Q: How does a binder grip a surface that mixes greasy side chains with a cluster of acidic ones? That is the problem posed by this site on a DUF6894 domain-containing protein from Alphaproteobacteria. The binder is a nanobody, and each chain is numbered sequentially, not by an antibody scheme.

Target: MPKYFIDVAEGTHFIEDEVGTILPDRESGRQVALQSLSDMIKEDLPTGENQTFIATVRDEQGEESYCAKITLSARSSTPLA

Starting nanobody: QVQLVESGGGLVQPGRSLRLSCAASGYTYRISWMAWYRQAPGKQRELVASILNDTLINYADSVKGRFTISRDNGKNTVYLQMNSLKPEDTAVYYCNVLVGRYWGQGTQVTVSS

The predicted pose of the binder on its target:
């Protein structure tokens, strides 16, 4: 069963997956990455005008097979204090 | 902020069973990824079992048929039922949520005759 490595990032915080996990296929890796981003957002909901959440799936050869990025870009209709 | 509370580790004889629990608190939503990893002395941390929601359950080959991962939907709690324990299962067992992001402090499982 293939092994995948799922790195996550939130702003400047990066966590490389050095251990990996065993998943049956690439589609499972994509599902884990997307659901992990959803969990991160629910937990850490952006506190600023710009926030980036990234989940990256790497295979055993080190090749990226999937990358998902969620960006908050917000602008106030009045000047920021 | 997520906090993980692990329990259920201990010293047992070969062939016995243990049940590990890990409660994730500080969440207002159901956590999608929950997993158990283990690390024996001098070895790298390895996946034991994972569960994504209720749909994707995977086991390391070394524990298939002996260990069962499960979760309580109402509590953000993941369990590991460990049957037919062997000395080779001796390790610190770690709870993981949000795929590698949050780790428990670990609970020692020792299987010794």
């Amino acid at each position: 069963m293939p092994k995948y490595f799922i790195d996550v990032a939130e702003g400047t915080h990066f966590i490389e997956d050095e251990v990996g996990t065993i998943l049956p296929d690439r589609e499972s890796g994509r599902q884990v990455a997307l659901q992990s981003l959803s969990d991160m957002i629910k937990e850490d909901l952006p506190t600023g005008e710009n926030q980036t959440f990234i989940a990256t799936v790497r295979d055993e050869q080190g090749e990226e097979s999937y990358c998902a990025k969620i960006t908050l870009s917000a602008r106030s209709s009045t000047p920021l204090a | 902020q997520v906090q993980l509370v692990e329990s259920g580790g201990g010293l047992v004889q070969p062939g016995r069973s243990l049940r590990l629990s890990c409660a994730a608190s500080g969440y207002t939503y159901r956590i999608s990824w929950m997993a158990w990893y283990r690390q024996a002395p001098g070895k790298q941390r390895e996946l034991v079992a994972s569960i994504l929601n209720d749909t994707l359950i995977n086991y390391a080959d070394s524990v298939k048929g002996r260990f069962t991962i499960s979760r309580d939907n109402g509590k953000n709690t993941v369990y590991l039922q460990m049957n037919s324990l062997k000395p080779e299962d001796t390790a610190v067992y770690y709870c993981n949520v949000l795929v590698g992001r949050y780790w428990g402090q670990g609970t020692q499982v020792t299987v010794s005759s």

A: It has to cover nonpolar patches on helices, strands and loops without stranding polar groups away from water. All structures and binding outcomes here are computed, not measured. Each variant is compared with the baseline, the best design up to that point.

Q: The binder's Asn53, in CDR2, grazes the target's Gln35. Is the Asn53Leu variant predicted to bind less well than the starting design?

A: No, comparable binding is predicted. Leucine also only grazes Gln35, so the position probably contributes little here. Asn53 stays.

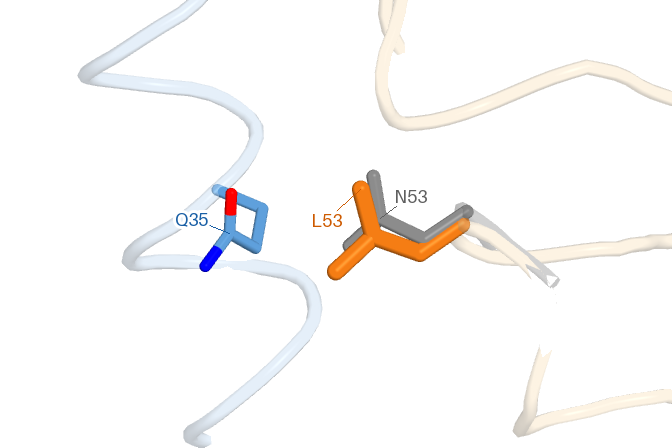
Asn53Leu near the target's Gln35, with the old side chain gray, the new one orange and target residues blue. These views use one predicted model apiece and draw its polar contacts as dashes; only those that persist from model to model count as bonds in the text.

Q: Tyr27, in CDR1, brushes the target's Glu43. Does Tyr27Phe compromise recognition?

A: No, predicted recognition is unaffected. Phenylalanine makes the same faint contact, suggesting that the hydroxyl matters little in this baseline. Tyr27 stays.

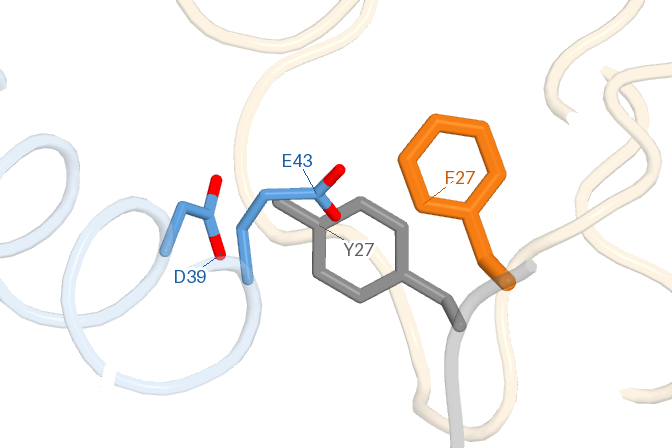
Tyr27Phe with the target's Asp39 and Glu43.

Q: Tyr29, also in CDR1, rests against the target's Lys42. What happens to binding in the Tyr29Gly variant?

A: It is predicted to stay put. Glycine has no lasting contact, but the binder's Tyr27 now lies against Lys42 and its Arg30 backbone hydrogen-bonds to that lysine, which may compensate. The mutation is not kept.

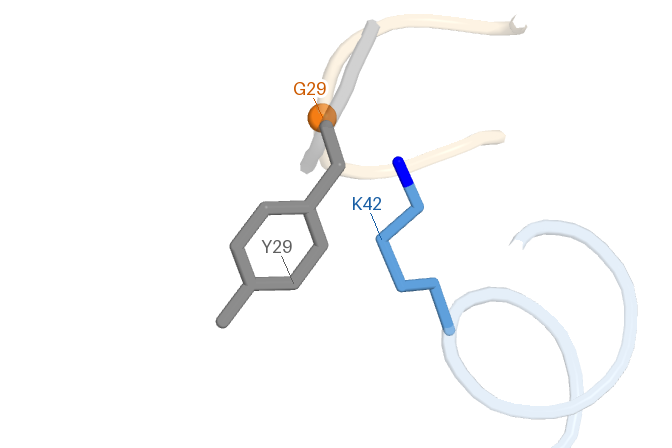
Tyr29Gly with the target's Lys42.

Q: Tyr102, in CDR3, only skims the target's Glu43. Is weaker binding expected from Tyr102Arg?

A: No, better binding is expected. Arginine forms a salt bridge with Glu43, and a positive charge plausibly suits this acidic stretch of helix better than a neutral ring. This variant becomes the baseline.

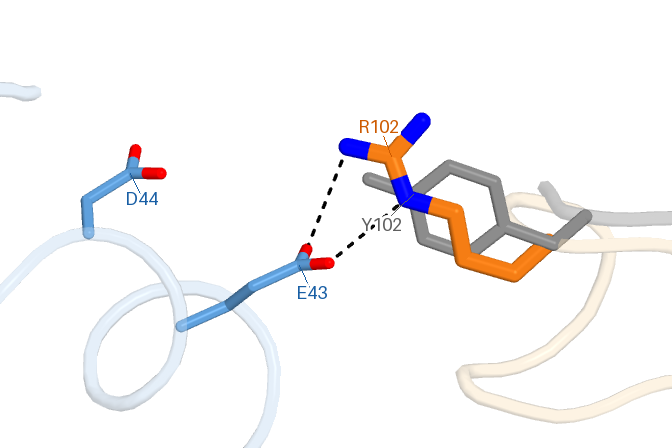
Tyr102Arg with the target's Glu43 and Asp44.

Q: Next door, Arg101 forms salt bridges with the target's Glu10, Glu43 and Asp44 and lies against Met40 and Phe53. Does Arg101Leu compromise recognition?

A: Yes, predicted recognition is compromised. Leucine finds nonpolar partners in the target's Val8, Ile15 and Met40, but these apparently cannot replace the lost charge pairing. Arg101 stays.

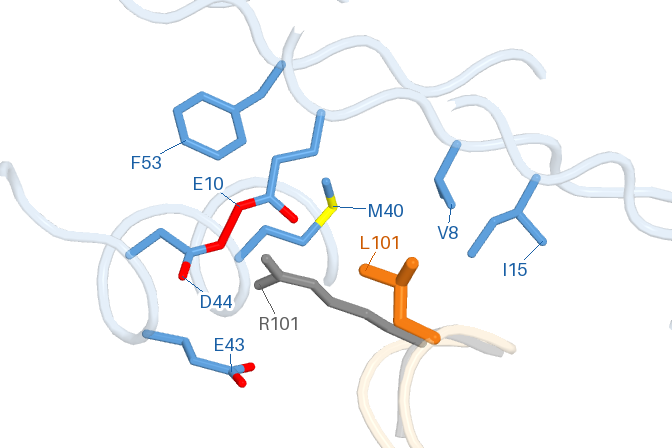
Arg101Leu among the target's Val8, Glu10, Ile15, Met40, Glu43, Asp44 and Phe53.

Q: Leu56, in CDR2, sits against the target's Pro24 and Ser28. What happens to binding with Leu56Val?

A: It is predicted to drop sharply. Valine loses both contacts and merely brushes the target's Gln31. Shorter and branched nearer the backbone, it probably cannot fill the space as leucine does. Leu56 stays.

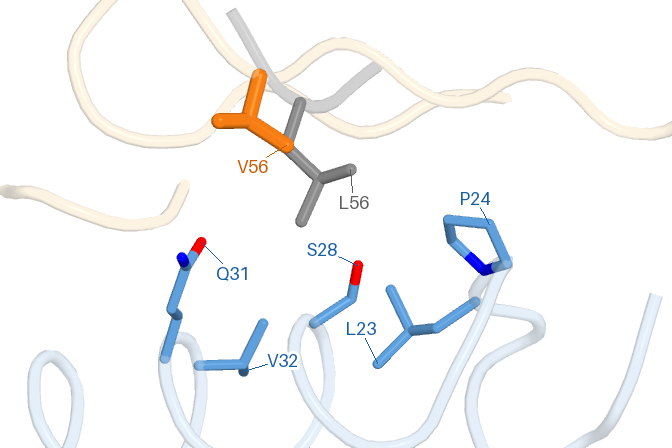
Leu56Val with the target's Leu23, Pro24, Ser28, Gln31 and Val32.

Q: Back to Arg101, which pairs with the target's Glu10, Glu43 and Asp44. Is the Arg101Asn variant expected to bind less well than the baseline?

A: Yes, weaker binding is predicted. Asparagine touches only the target's Ile15, and the binder's Leu98 shifts off Asp39 and Met40. With both a greasy and a polar replacement falling short, arginine's charge and reach seem to be what count, and it stays.

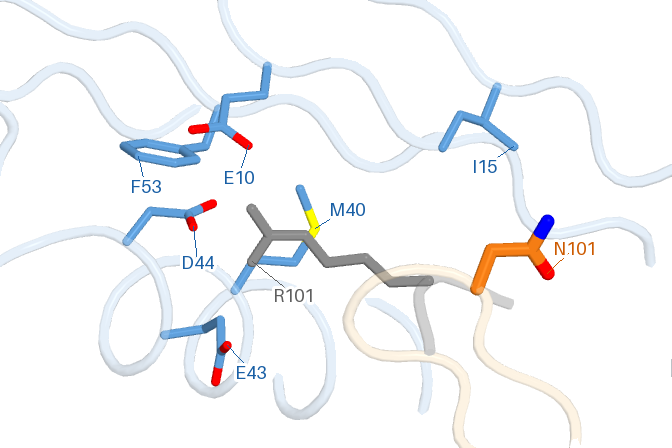
Arg101Asn with the target's Glu10, Ile15, Met40, Glu43, Asp44 and Phe53.

Q: Tyr29 still leans on the target's Lys42. Does Tyr29His compromise recognition?

A: Yes, in the prediction it does. Histidine keeps the Lys42 contact, and glycine was tolerated in the earlier baseline, so the contacts do not explain the loss. Tyr29 stays.

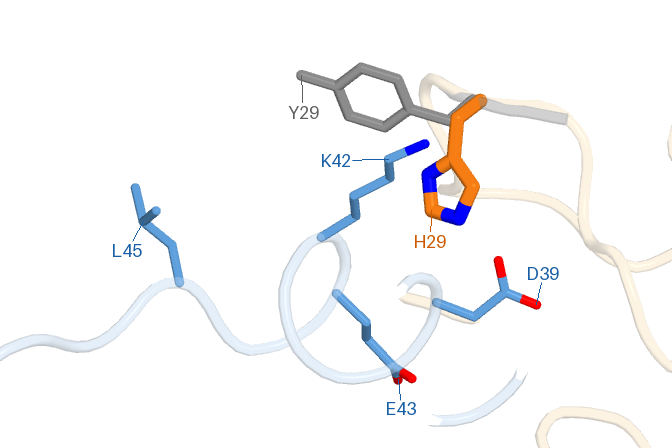
Tyr29His with the target's Asp39, Lys42, Glu43 and Leu45.

Q: Trp33, in CDR1, covers the target's Thr21 and Val32. What happens to binding with Trp33Tyr?

A: Predicted binding goes down. Tyrosine keeps Val32 but trades close packing against Thr21 for a hydrogen bond. The broader indole ring probably covers this patch better, and Trp33 stays.

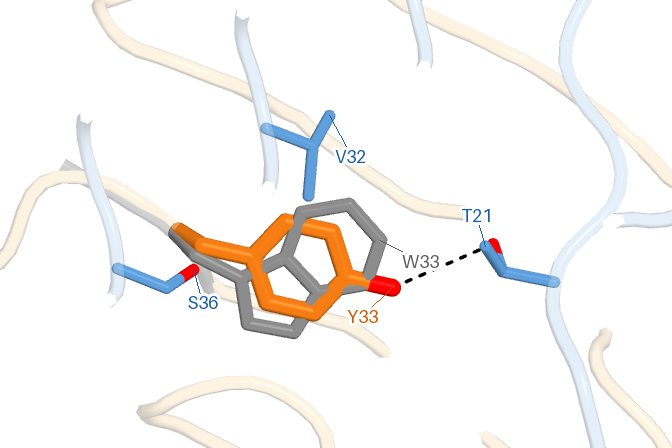
Trp33Tyr with the target's Thr21, Val32 and Ser36.

Q: Asn58, in CDR2, touches the target's Leu23. Is weaker binding expected from Asn58Thr?

A: No, stronger binding is predicted. Threonine nestles against the target's Met1, Ile22 and Leu23 and hydrogen-bonds to the Ile22 backbone. Its methyl and hydroxyl likely suit a loop that offers both greasy side chains and exposed backbone. Thr58 joins Arg102 in the baseline.

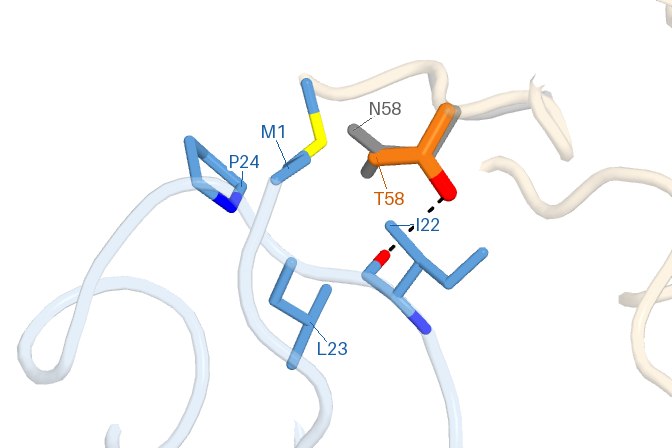
Asn58Thr with the target's Met1, Ile22, Leu23 and Pro24.

Q: The neighboring Tyr59 makes glancing contact with the target's Ile22. Does Tyr59Met compromise recognition?

A: No, predicted recognition is about the same. Methionine just brushes the target's Met1 instead, so the position seems peripheral. Tyr59 stays.

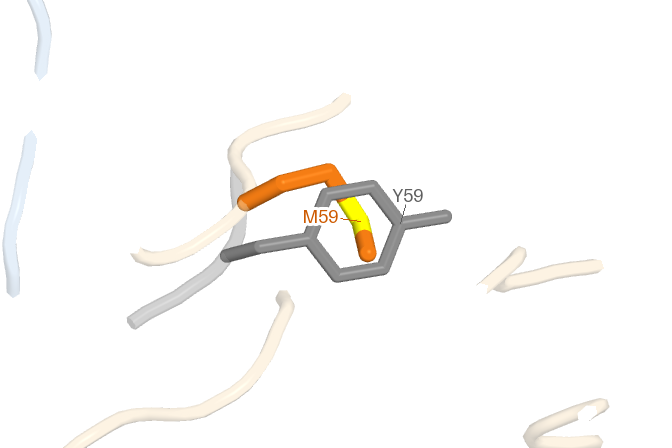
Tyr59Met, with no target residue close enough to be drawn.

Q: Leu98, in CDR3, lies against the target's Asp39 and Met40. What happens to binding with Leu98His?

A: It is predicted to go up. Histidine keeps both contacts and also reaches the target's Glu43, forming a hydrogen bond. A polar ring probably fits a methionine flanked by acids better than a purely greasy side chain does. His98 enters the baseline.

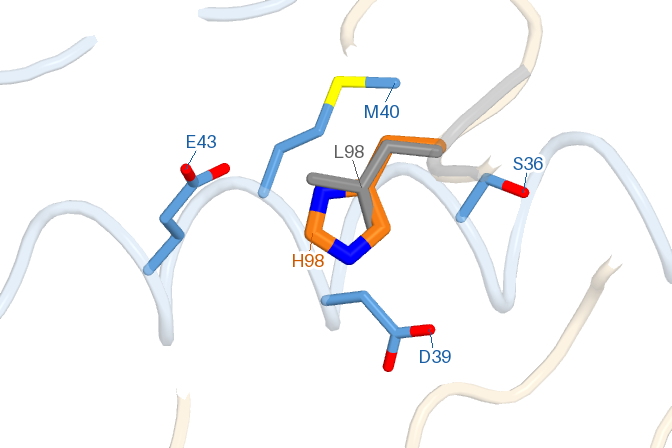
Leu98His with the target's Ser36, Asp39, Met40 and Glu43.

Q: Leu52, in CDR2, meets the target helix at Gln31, Val32 and Gln35. Is Leu52Phe predicted to bind less well than the baseline?

A: Yes, weaker binding is expected. Phenylalanine touches the same residues, but contacts shift elsewhere: the binder's Tyr29 replaces Tyr27 at the target's Asp39, and its Val2 loses a backbone hydrogen bond to Glu43. The larger ring may disturb the seating. Leu52 stays.

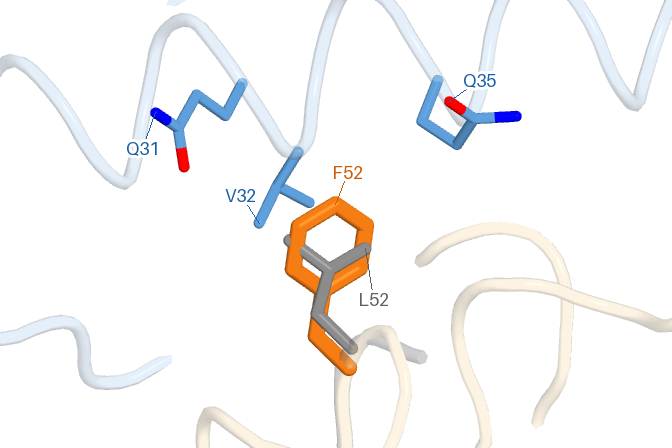
Leu52Phe with the target's Gln31, Val32 and Gln35.

Q: Gly100, in CDR3, is in faint contact with the target's Ile15. Does Gly100Phe compromise recognition?

A: Yes, predicted recognition suffers. The ring reaches the target's Ile15, Met40 and Asp44, but the binder's Val2 leaves Glu43 and its Tyr27 loses a hydrogen bond to the Asp39 backbone. The loop may need glycine's small size or flexibility, so Gly100 stays.

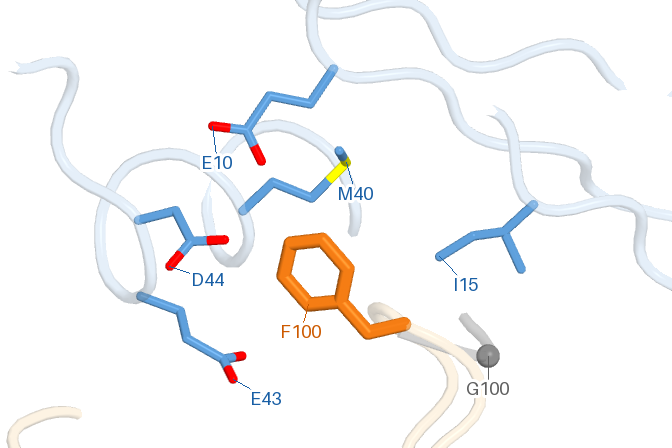
Gly100Phe with the target's Glu10, Ile15, Met40, Glu43 and Asp44.

Q: Return to Leu56, against the target's Pro24 and Ser28. What happens to binding with Leu56Met?

A: It is expected to go down. Methionine keeps Ser28 but not Pro24, and the binder's Thr58 loses its hydrogen bond to the target's Ile22 backbone. Since valine also fell short, leucine's particular shape seems to matter more than greasiness alone. Leu56 stays.

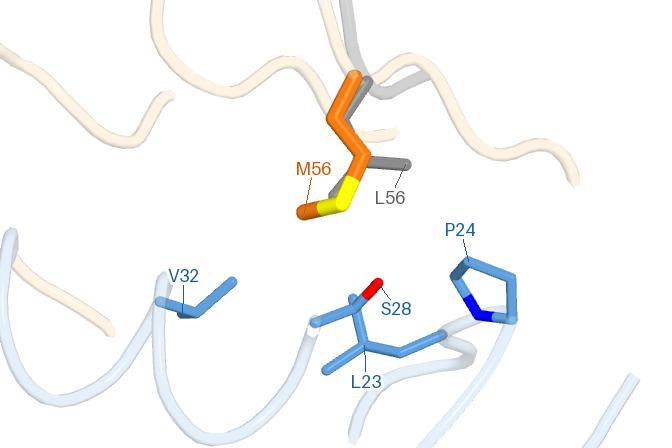
Leu56Met with the target's Leu23, Pro24, Ser28 and Val32.

Q: Trp33 still spans the target's Thr21 and Val32. Is weaker binding expected from Trp33Met?

A: Yes, that is the prediction. Methionine holds only Val32, and the binder's Leu52 loses contact with the target's Gln31 and Val32. As with tyrosine, a smaller side chain seems unable to cover the patch. Trp33 stays.

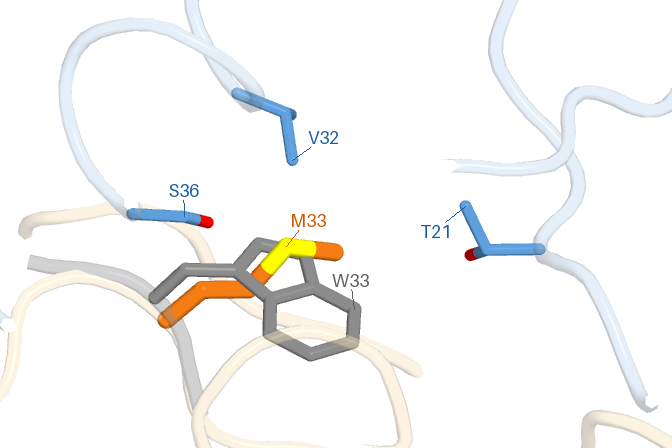
Trp33Met with the target's Thr21, Val32 and Ser36.

Q: Tyr29 remains against the target's Lys42. Does Tyr29Leu compromise recognition?

A: Yes, predicted recognition is compromised. Leucine still touches Lys42, while the binder's Tyr27 no longer rests against the target's Asp39. Given the glycine and histidine results, no simple rule explains this position. Tyr29 stays.

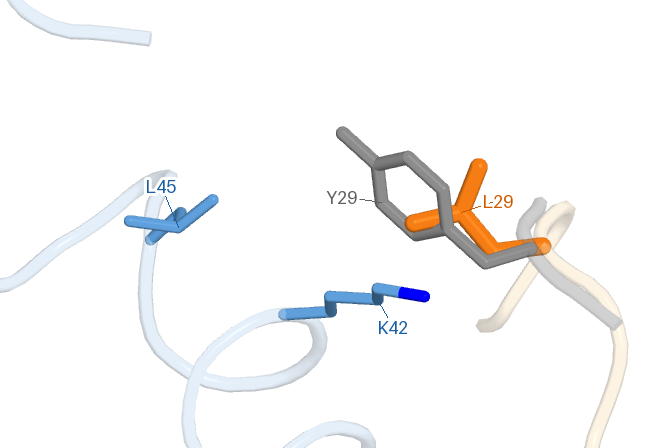
Tyr29Leu with the target's Lys42 and Leu45.

Q: Which design comes out best overall?

A: The one carrying Tyr102Arg, Asn58Thr and Leu98His. It is predicted to bind far better than the starting nanobody, though its modelled interface is only moderately certain.

Final nanobody: QVQLVESGGGLVQPGRSLRLSCAASGYTYRISWMAWYRQAPGKQRELVASILNDTLITYADSVKGRFTISRDNGKNTVYLQMNSLKPEDTAVYYCNVHVGRRWGQGTQVTVSS

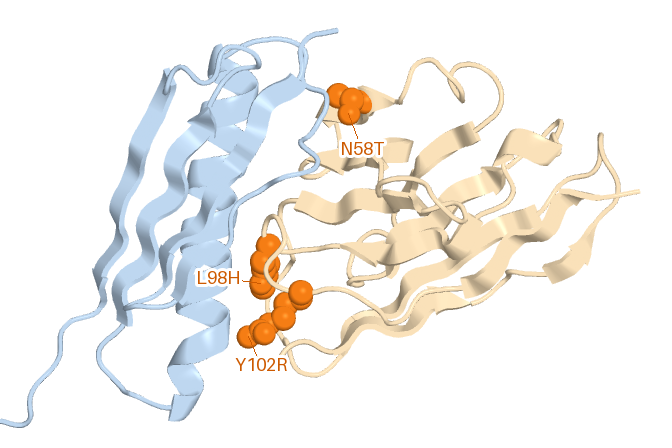
The final complex, with the target pale blue, the binder pale orange and the side chains that differ from the start as orange spheres.

Q: What does this target want from a binder?

A: At the target's acidic cluster of Glu10, Asp39, Glu43 and Asp44, the predictions favor charged and hydrogen-bonding partners in CDR3: arginine at binder positions 101 and 102, and histidine at 98.

From the target's Thr21 through Gln35, they favor closely fitted shapes: the broad ring of the binder's Trp33, leucine at 52 and 56, and a threonine at 58 that can both pack and bond to the target's backbone. The binder's Ser32, Tyr37, Leu47 and Val99 also make contact, but were not varied.

The predictions argue against removing the charge at binder position 101, shrinking 33, reshaping 56, adding a bulky ring at 52 or 100, or putting histidine or leucine at 29. The swaps tried at 27, 53 and 59 make little difference. Extra contacts alone are not enough: the favored mutations each add a salt bridge or hydrogen bond while keeping the partners the old residue had.